Fitting a minibinder to a helix and a strand of an ABM domain

A site that combines a helix with an exposed strand poses two chemical problems. The helix mixes greasy and polar side chains, while the strand offers backbone groups that need well-aimed hydrogen bonds. An 83-residue minibinder faced such a site on an ABM domain-containing protein from Rotaria. Every structure here was computed, and every verdict on binding came from a prediction, not a measurement.

The target sequence: MTESDIHYIVDIYIKLESVEKVRAMLLKIVQDSRNQDGCMEYELFENLNDQSNFMFIETWGNEAAFENHSQSDHIQQASLDINSYLAKATDIKRYKYLKIPSKQLNTRNKSRFCTLF

The starting binder: SIREKIAAFADYLAEQFAQEFADEFLEIQANAGKMTKEEGNAAIERLAEKIHEYPGGPNRESAKFIAKQMKWLLPKYTELLAQ

Predicted complex (target, then binder):
């Protein structure tokens, strides 16, 4: 993961009676999206304090990769199918990773991070 | 069906924002057969800006995503004739 990568937090709010049905639809989005060009991370989370709320965390190598993803057939078809189950509008936020400046880093923690996979 | 998806999207816009956005979407939908590709894209961009600028409206990225869903509900005419 580099500073040039763009991170997306996508919050989705589902009517409570539809949560079980929509969960399966959202998991299929994850499966269909992970292999798209430029996708570095694509994960789905359930909010433990709000059963209506799901969150995608996505990392894309650049804006064009995200744009191509967001306009792909499977995303657009899924979005149209999900709209009637939404309790409120989907919220998409873009984030840039904030790297700790080298002079401020605590070396004992940084040097122990290794590849776990 | 496509007609059901169009009605559902209009209902979504009215429910989440205001009836005026549903009305605008339906007007664009009704006139799509007379639009060039550029005119259709411009209509989508204008709708995204209006959603974004609506009081309490979503951020620009979210508004663009919502408005771009309309692209998949427009008749193939604008895409086919523009090719």
């Amino acid at each position: 993961m580099t500073e040039s990568d763009i991170h997306y937090i996508v919050d989705i709010y589902i009517k409570l009676e539809s949560v079980e049905k929509v969960r399966a639809m959202l998991l299929k989005i994850v499966q269909d999206s992970r292999n798209q060009d430029g996708c570095m991370e694509y994960e789905l989370f359930e909010n433990l304090n709000d059963q209506s709320n799901f969150m995608f965390i996505e990392t894309w190598g650049n804006e064009a990769a995200f744009e191509n993803h967001s306009q792909s057939d499977h995303i657009q078809q899924a979005s149209l199918d999900i709209n009637s189950y939404l309790a409120k509008a989907t919220d998409i936020k873009r984030y840039k990773y904030l790297k700790i400046p080298s002079k401020q880093l605590n070396t004992r923690n940084k040097s122990r991070f290794c590849t776990l996979f | 069906s496509i007609r059901e998806k169009i009605a559902a999207f209009a209902d979504y816009l009215a429910e989440q924002f205001a009836q005026e956005f549903a009305d605008e979407f339906l007007e664009i939908q009704a006139n799509a057969g007379k639009m060039t590709k550029e005119e259709g894209n411009a209509a989508i961009e204008r709708l995204a800006e209006k959603i974004h600028e609506y009081p309490g409206g979503p951020n620009r990225e979210s508004a663009k995503f919502i408005a771009k869903q309309m692209k998949w509900l427009l008749p193939k005419y604008t895409e086919l004739l523009a090719q």

The binder's helix 4 lay against the target's helices, with Phe65 touching target Ile75, Ser79 and Ile92. Binder Asn59 and Ser62 hydrogen-bonded to the backbone of that Ile92, a strand residue, and helix 1 reached the target loop around Ala89. A script applied each step's mutations to the running best.

The first step, Ala8Gly in helix 1, was predicted to bind much more weakly. Ala8 had no stable target contact, yet the model could not place the variant with confidence. Glycine's flexibility may have loosened the helix.

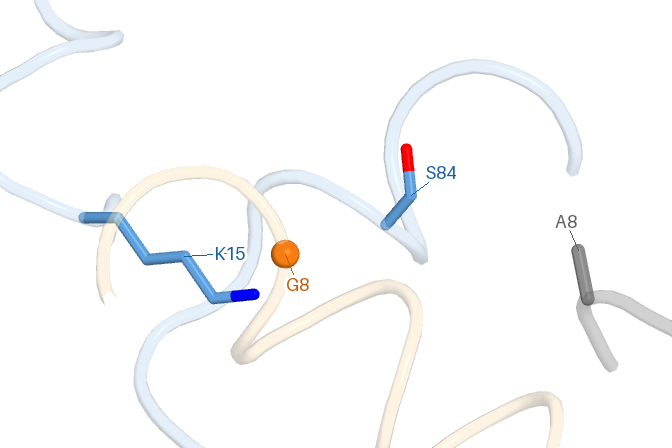
Ala8Gly overlaid on the earlier pose near target Lys15 and Ser84, with the old side chain gray, the new one orange and target residues blue. Only one of the repeated predictions is pictured each time, with dashes for its possible hydrogen bonds; the description keeps to bonds found in a majority of the models.

Next door, Ala7Pro gave a far poorer predicted binder. Ala7 had no lasting hold on the target either, but the variant lacked a reliable pose. Proline cannot donate a backbone hydrogen bond and probably disrupted helix 1.

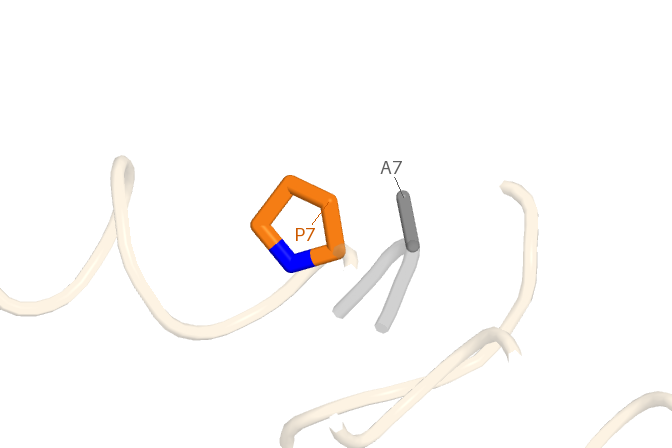
Ala7Pro overlaid on the earlier pose, with no target residue close enough to draw.

Phe65Trp with Trp72Leu, both in helix 4, left predicted binding about level. The larger ring at 65 kept target Ile92 but traded Ile75 and Ser79 for Leu86 and Thr90. Leu72 kept target Gln76 and lost Asp73 and Leu80. Gains and losses may have cancelled, and the starting design remained the running best.

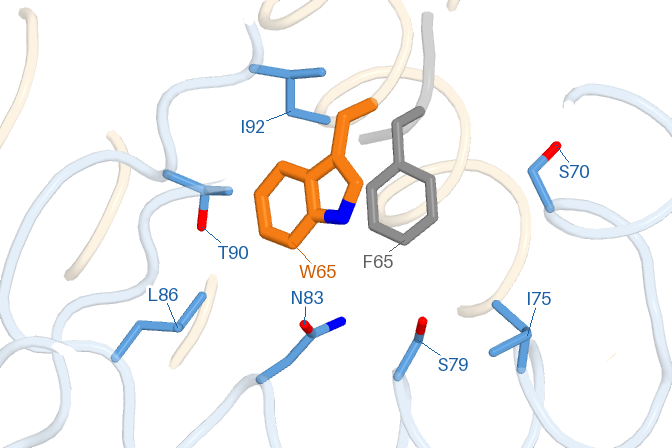
Phe65Trp among target Ile75, Ser79, Leu86, Thr90 and Ile92.

With Glu61Ala in helix 4, the modelled interface deteriorated. Alanine still touched target Ile92 and Arg94, though binder Phe65 lost target Ile75. A negative charge near Arg94 may have been useful, even without a modelled salt bridge.

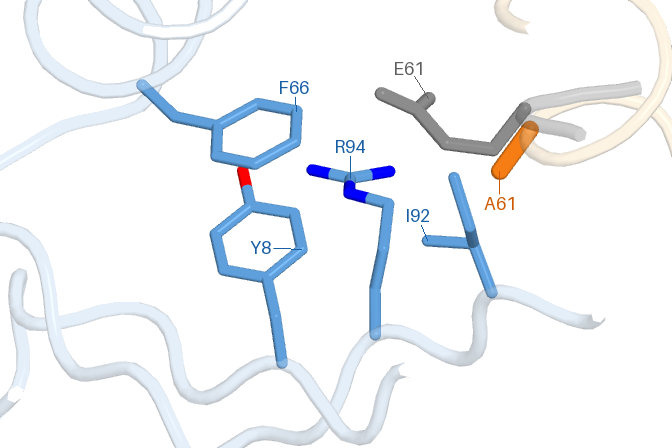
Glu61Ala beside target Tyr8, Phe66, Ile92 and Arg94.

Phe9Asp with Gln69Arg was far less likely to bind, by the model, and yielded no dependable placement. Phe9 in helix 1 had only grazed target Leu80 and Asn83, while Gln69 in helix 4 had rested against Ser79 and Leu80 and hydrogen-bonded to Asn83. Either new charge might have been unwelcome beside that leucine.

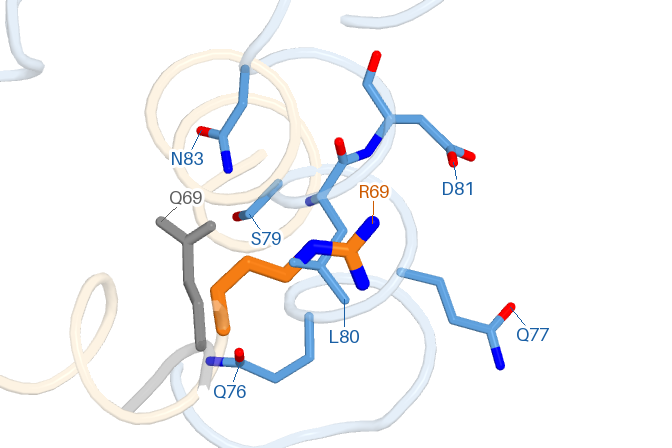
Gln69Arg overlaid on the earlier pose near target Ser79, Leu80 and Asn83.

Phe17Ile with Ser62Met was predicted to bind far more weakly, and its position on the target was uncertain. Phe17 had covered target Ala89. Methionine lacks the hydroxyl that suited Ser62 to the backbone of target Ile92, a plausible cause, though neither mutation was isolated.

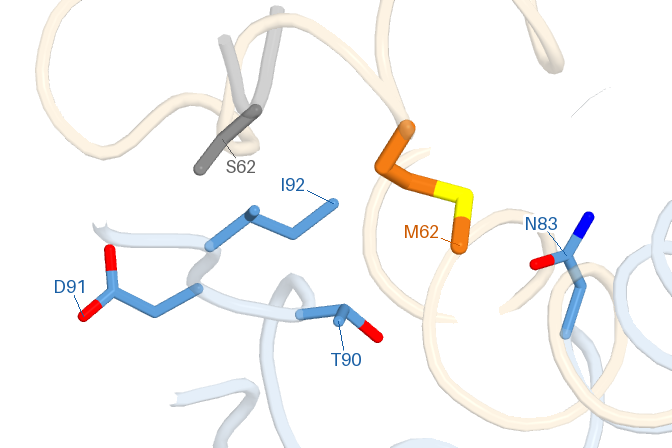
Ser62Met overlaid on the earlier pose near target Thr90, Asp91 and Ile92.

Glu61Met with Leu73Phe made a much poorer predicted binder. Met61 still met target Ile92 and Arg94, and Phe73 still met Leu80, although binder Gln69 lost target Ser79 and Trp72 lost target Asp73. These small shifts hardly explained so large a drop.

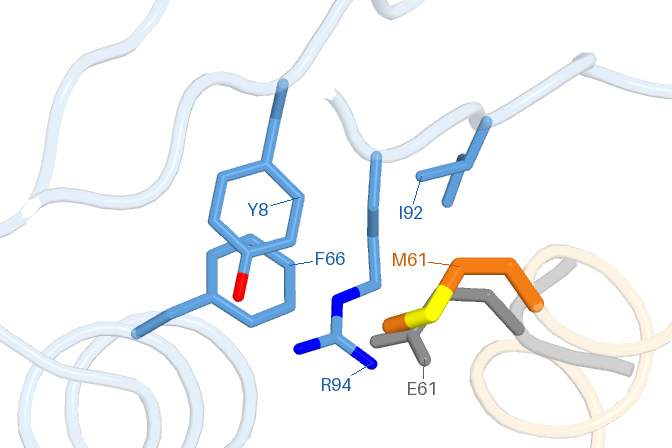
Glu61Met beside target Tyr8, Phe66, Ile92 and Arg94.

The modelled interface deteriorated sharply with Leu73Asp. This helix 4 leucine had leaned on target Leu80, and with aspartate no convincing complex emerged. A carboxylate against a hydrocarbon gives up water for little return, which likely mattered here.

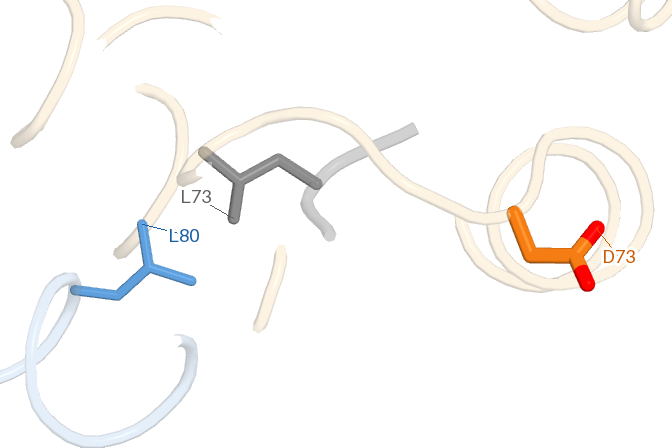
Leu73Asp overlaid on the earlier pose beside target Leu80.

Gln69Glu was less likely to bind, by the model. Glutamate formed a hydrogen bond to target Ser79 but lost the glutamine's contacts with Leu80 and Asn83, and binder Phe65 slipped from target Ile75 and Ser79. The shape had hardly changed, suggesting that this spot preferred a neutral amide.

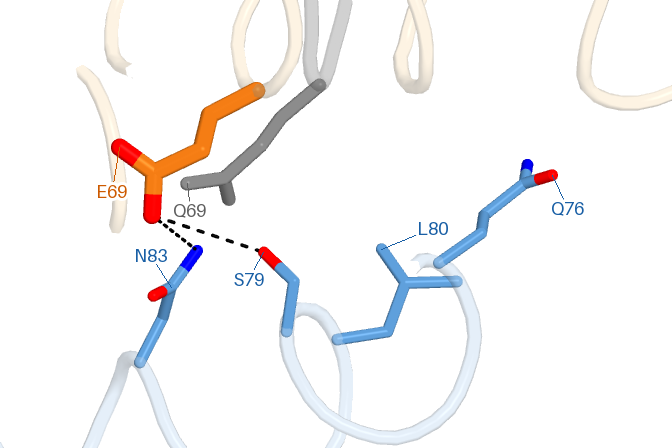
Gln69Glu among target Gln76, Ser79, Leu80 and Asn83.

Phe17Lys with Lys71Glu produced a far poorer predicted binder that the model could not confidently dock. Lys71 in helix 4 had merely brushed target Gln71, so losing the ring over target Ala89 seemed the likelier cause, but the charge reversal could have contributed.

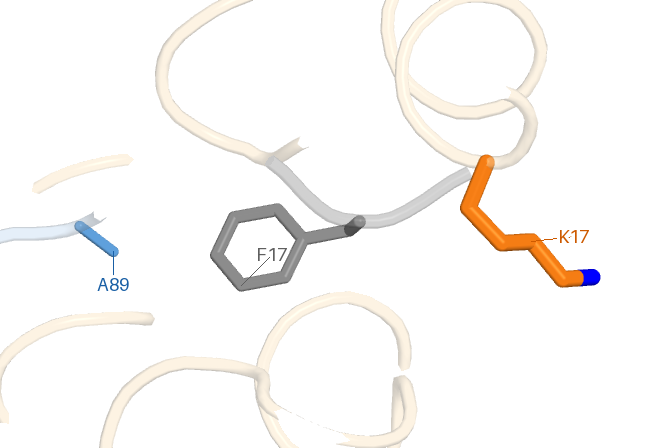
Phe17Lys overlaid on the earlier pose beside target Ala89.

Trp72Tyr was predicted to bind much more tightly and became the running best. Tyrosine kept tryptophan's contacts with target Asp73, Gln76 and Leu80, reached Gln77, and hydrogen-bonded to Asp73 and Gln77. Binder Gln69 lost its hydrogen bond to target Asn83. A ring tipped with a hydroxyl apparently suited this patch, where a leucine sits beside polar side chains.

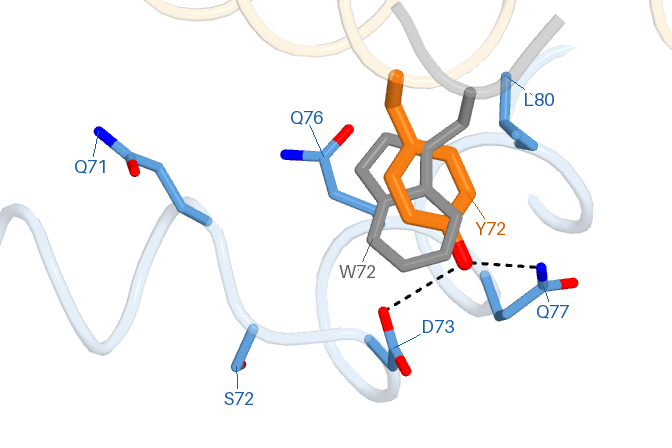
Trp72Tyr among target Asp73, Gln76, Gln77 and Leu80.

Added to that design, Lys5His with Gln16Leu was far less likely to bind, by the model, and gave no trustworthy pose. Lys5 had bridged to target Asp81 at the start but by now had no steady partner. Gln16 had lain against target Lys88 and hydrogen-bonded to the backbone of Ala89. A leucine side chain cannot make that bond, which was perhaps the greater loss.

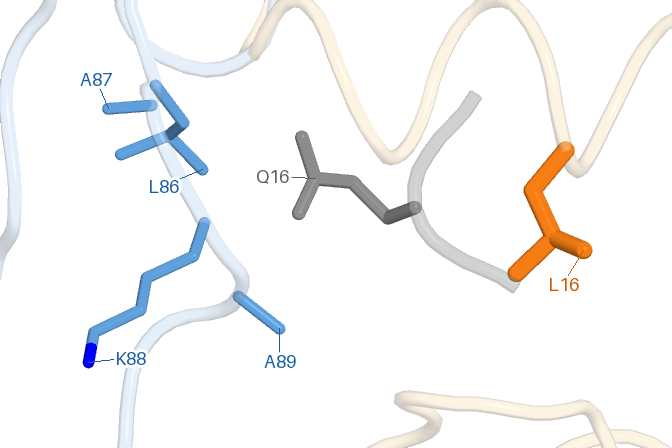
Gln16Leu overlaid on the earlier pose near target Ala87, Lys88 and Ala89.

The modelled interface improved with Lys64Glu and Pro75Arg, both in helix 4, and the pair was carried forward. Position 64 gave up its salt bridge to target Glu67, while Arg75 formed one with target Asp73, where proline had made no stable contact. Binder Tyr72 lost its hydrogen bond to that aspartate, and Gln69 settled against target Leu80. Removing proline may also have steadied the helix, but neither mutation was tested alone.

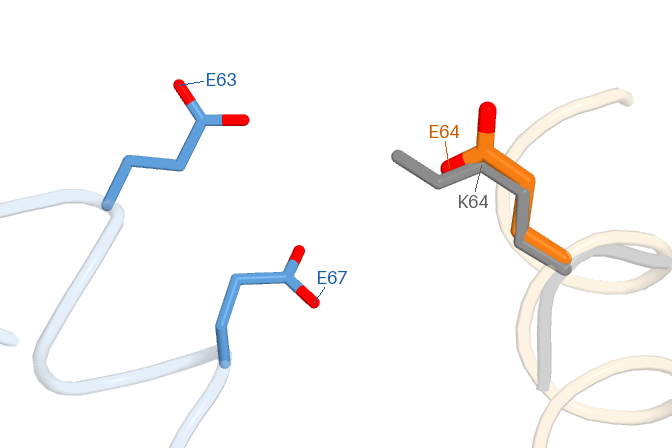
Lys64Glu near target Glu63 and Glu67.

Tyr12Glu in helix 1 was a poorer predicted binder than the new running best. Tyrosine had spanned target Asn83 and Leu86, whereas glutamate touched only Asn83. The ring had probably supplied useful cover for the leucine.

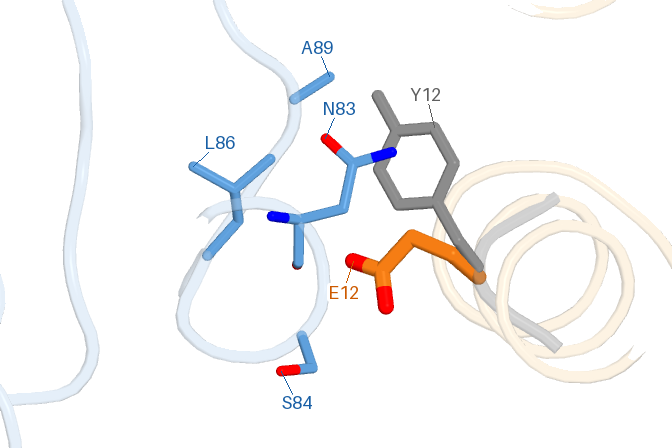
Tyr12Glu near target Asn83, Ser84, Leu86 and Ala89.

Phe17Tyr with Glu61Met was predicted to bind much more weakly. Position 17 lost target Ala89, and position 61 lost target Tyr8, Ile92 and Arg94. Binder Ser62's bond to the strand and Arg75's salt bridge also disappeared, suggesting that the whole binder had shifted.

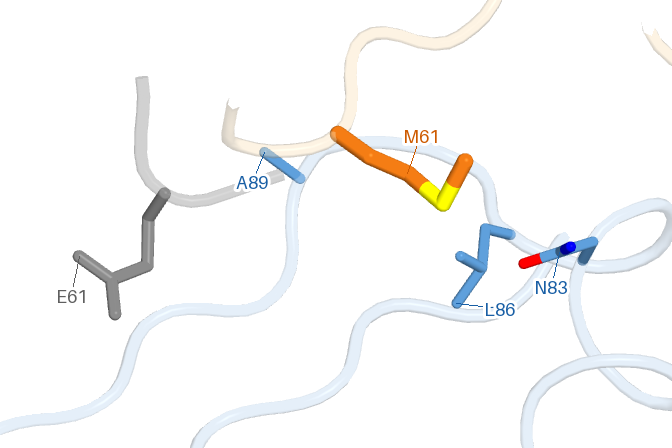
Glu61Met with the old binder overlaid on the new pose, near target Asn83, Leu86 and Ala89.

Phe17Tyr alone made no appreciable difference to predicted binding, and was not kept. The ring only skimmed target Ala89, yet was tolerated. That pointed to Glu61Met, alone or in combination, as the trouble in the previous step.

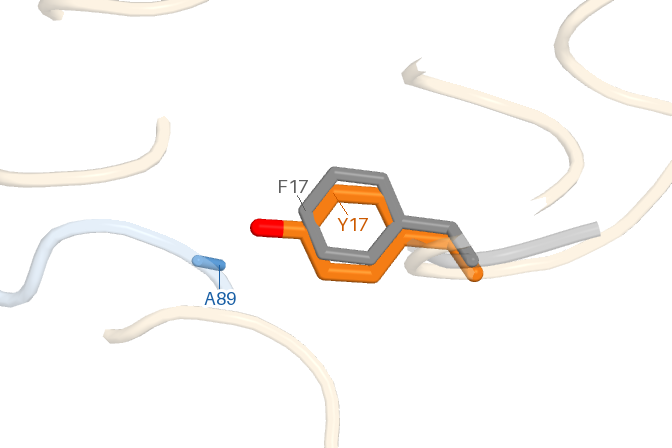
Phe17Tyr beside target Ala89.

Lys5Arg with Ala18Gly left the modelled interface about as good as before, so the running best stood. Lys5 in helix 1 had scarcely reached target Asp81, whereas arginine formed a salt bridge with it and touched Gln77. Loop position 18 had no steady target contact either way. The bridge may have been too exposed to add much, or glycine may have offset it.

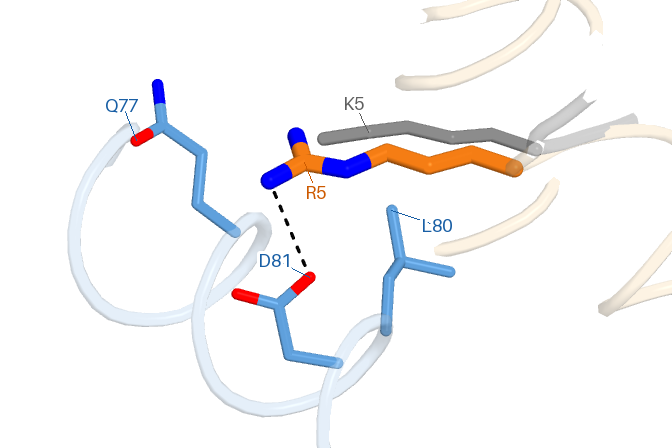
Lys5Arg near target Gln77, Leu80 and Asp81.

The best design overall carried Trp72Tyr, Lys64Glu and Pro75Arg. It was a far better predicted binder than the start, with a confidently modelled interface.

Its sequence: SIREKIAAFADYLAEQFAQEFADEFLEIQANAGKMTKEEGNAAIERLAEKIHEYPGGPNRESAEFIAKQMKYLLRKYTELLAQ

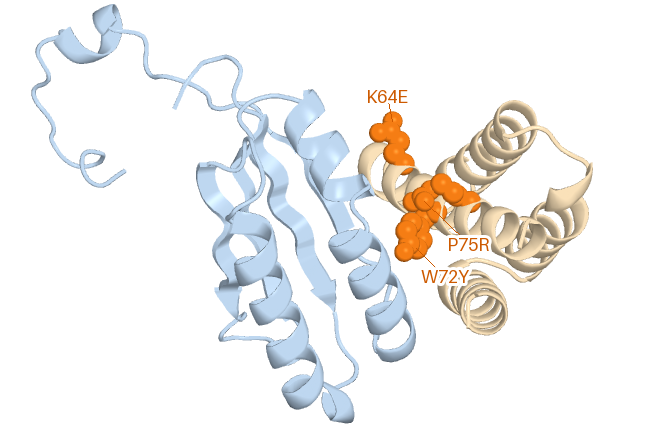
The final complex, with the target pale blue, the binder pale orange and side chains that differ from the start as orange spheres.

Against this target's helices, the predictions favored tyrosine at binder position 72, combining contact with target Leu80 and a hydrogen bond to Gln77. They also favored leucine at 73 and neutral glutamine at 69 beside that Leu80, and, as a pair, Glu64 with an Arg75 that reached target Asp73. An aromatic residue at 65 sat between the target's helix and strand.

Toward the strand and loop, the preferred designs kept Glu61 near target Arg94, Tyr12 over target Leu86 and an aromatic ring at 17 near target Ala89. Asn59, Ser62 and Gln16 supplied hydrogen bonds to the target backbone, though none was tested alone. The predictions argued against acidic side chains facing target Leu80 or Leu86, nonpolar replacements for Glu61, and glycine or proline early in helix 1, even at positions with no steady target contact.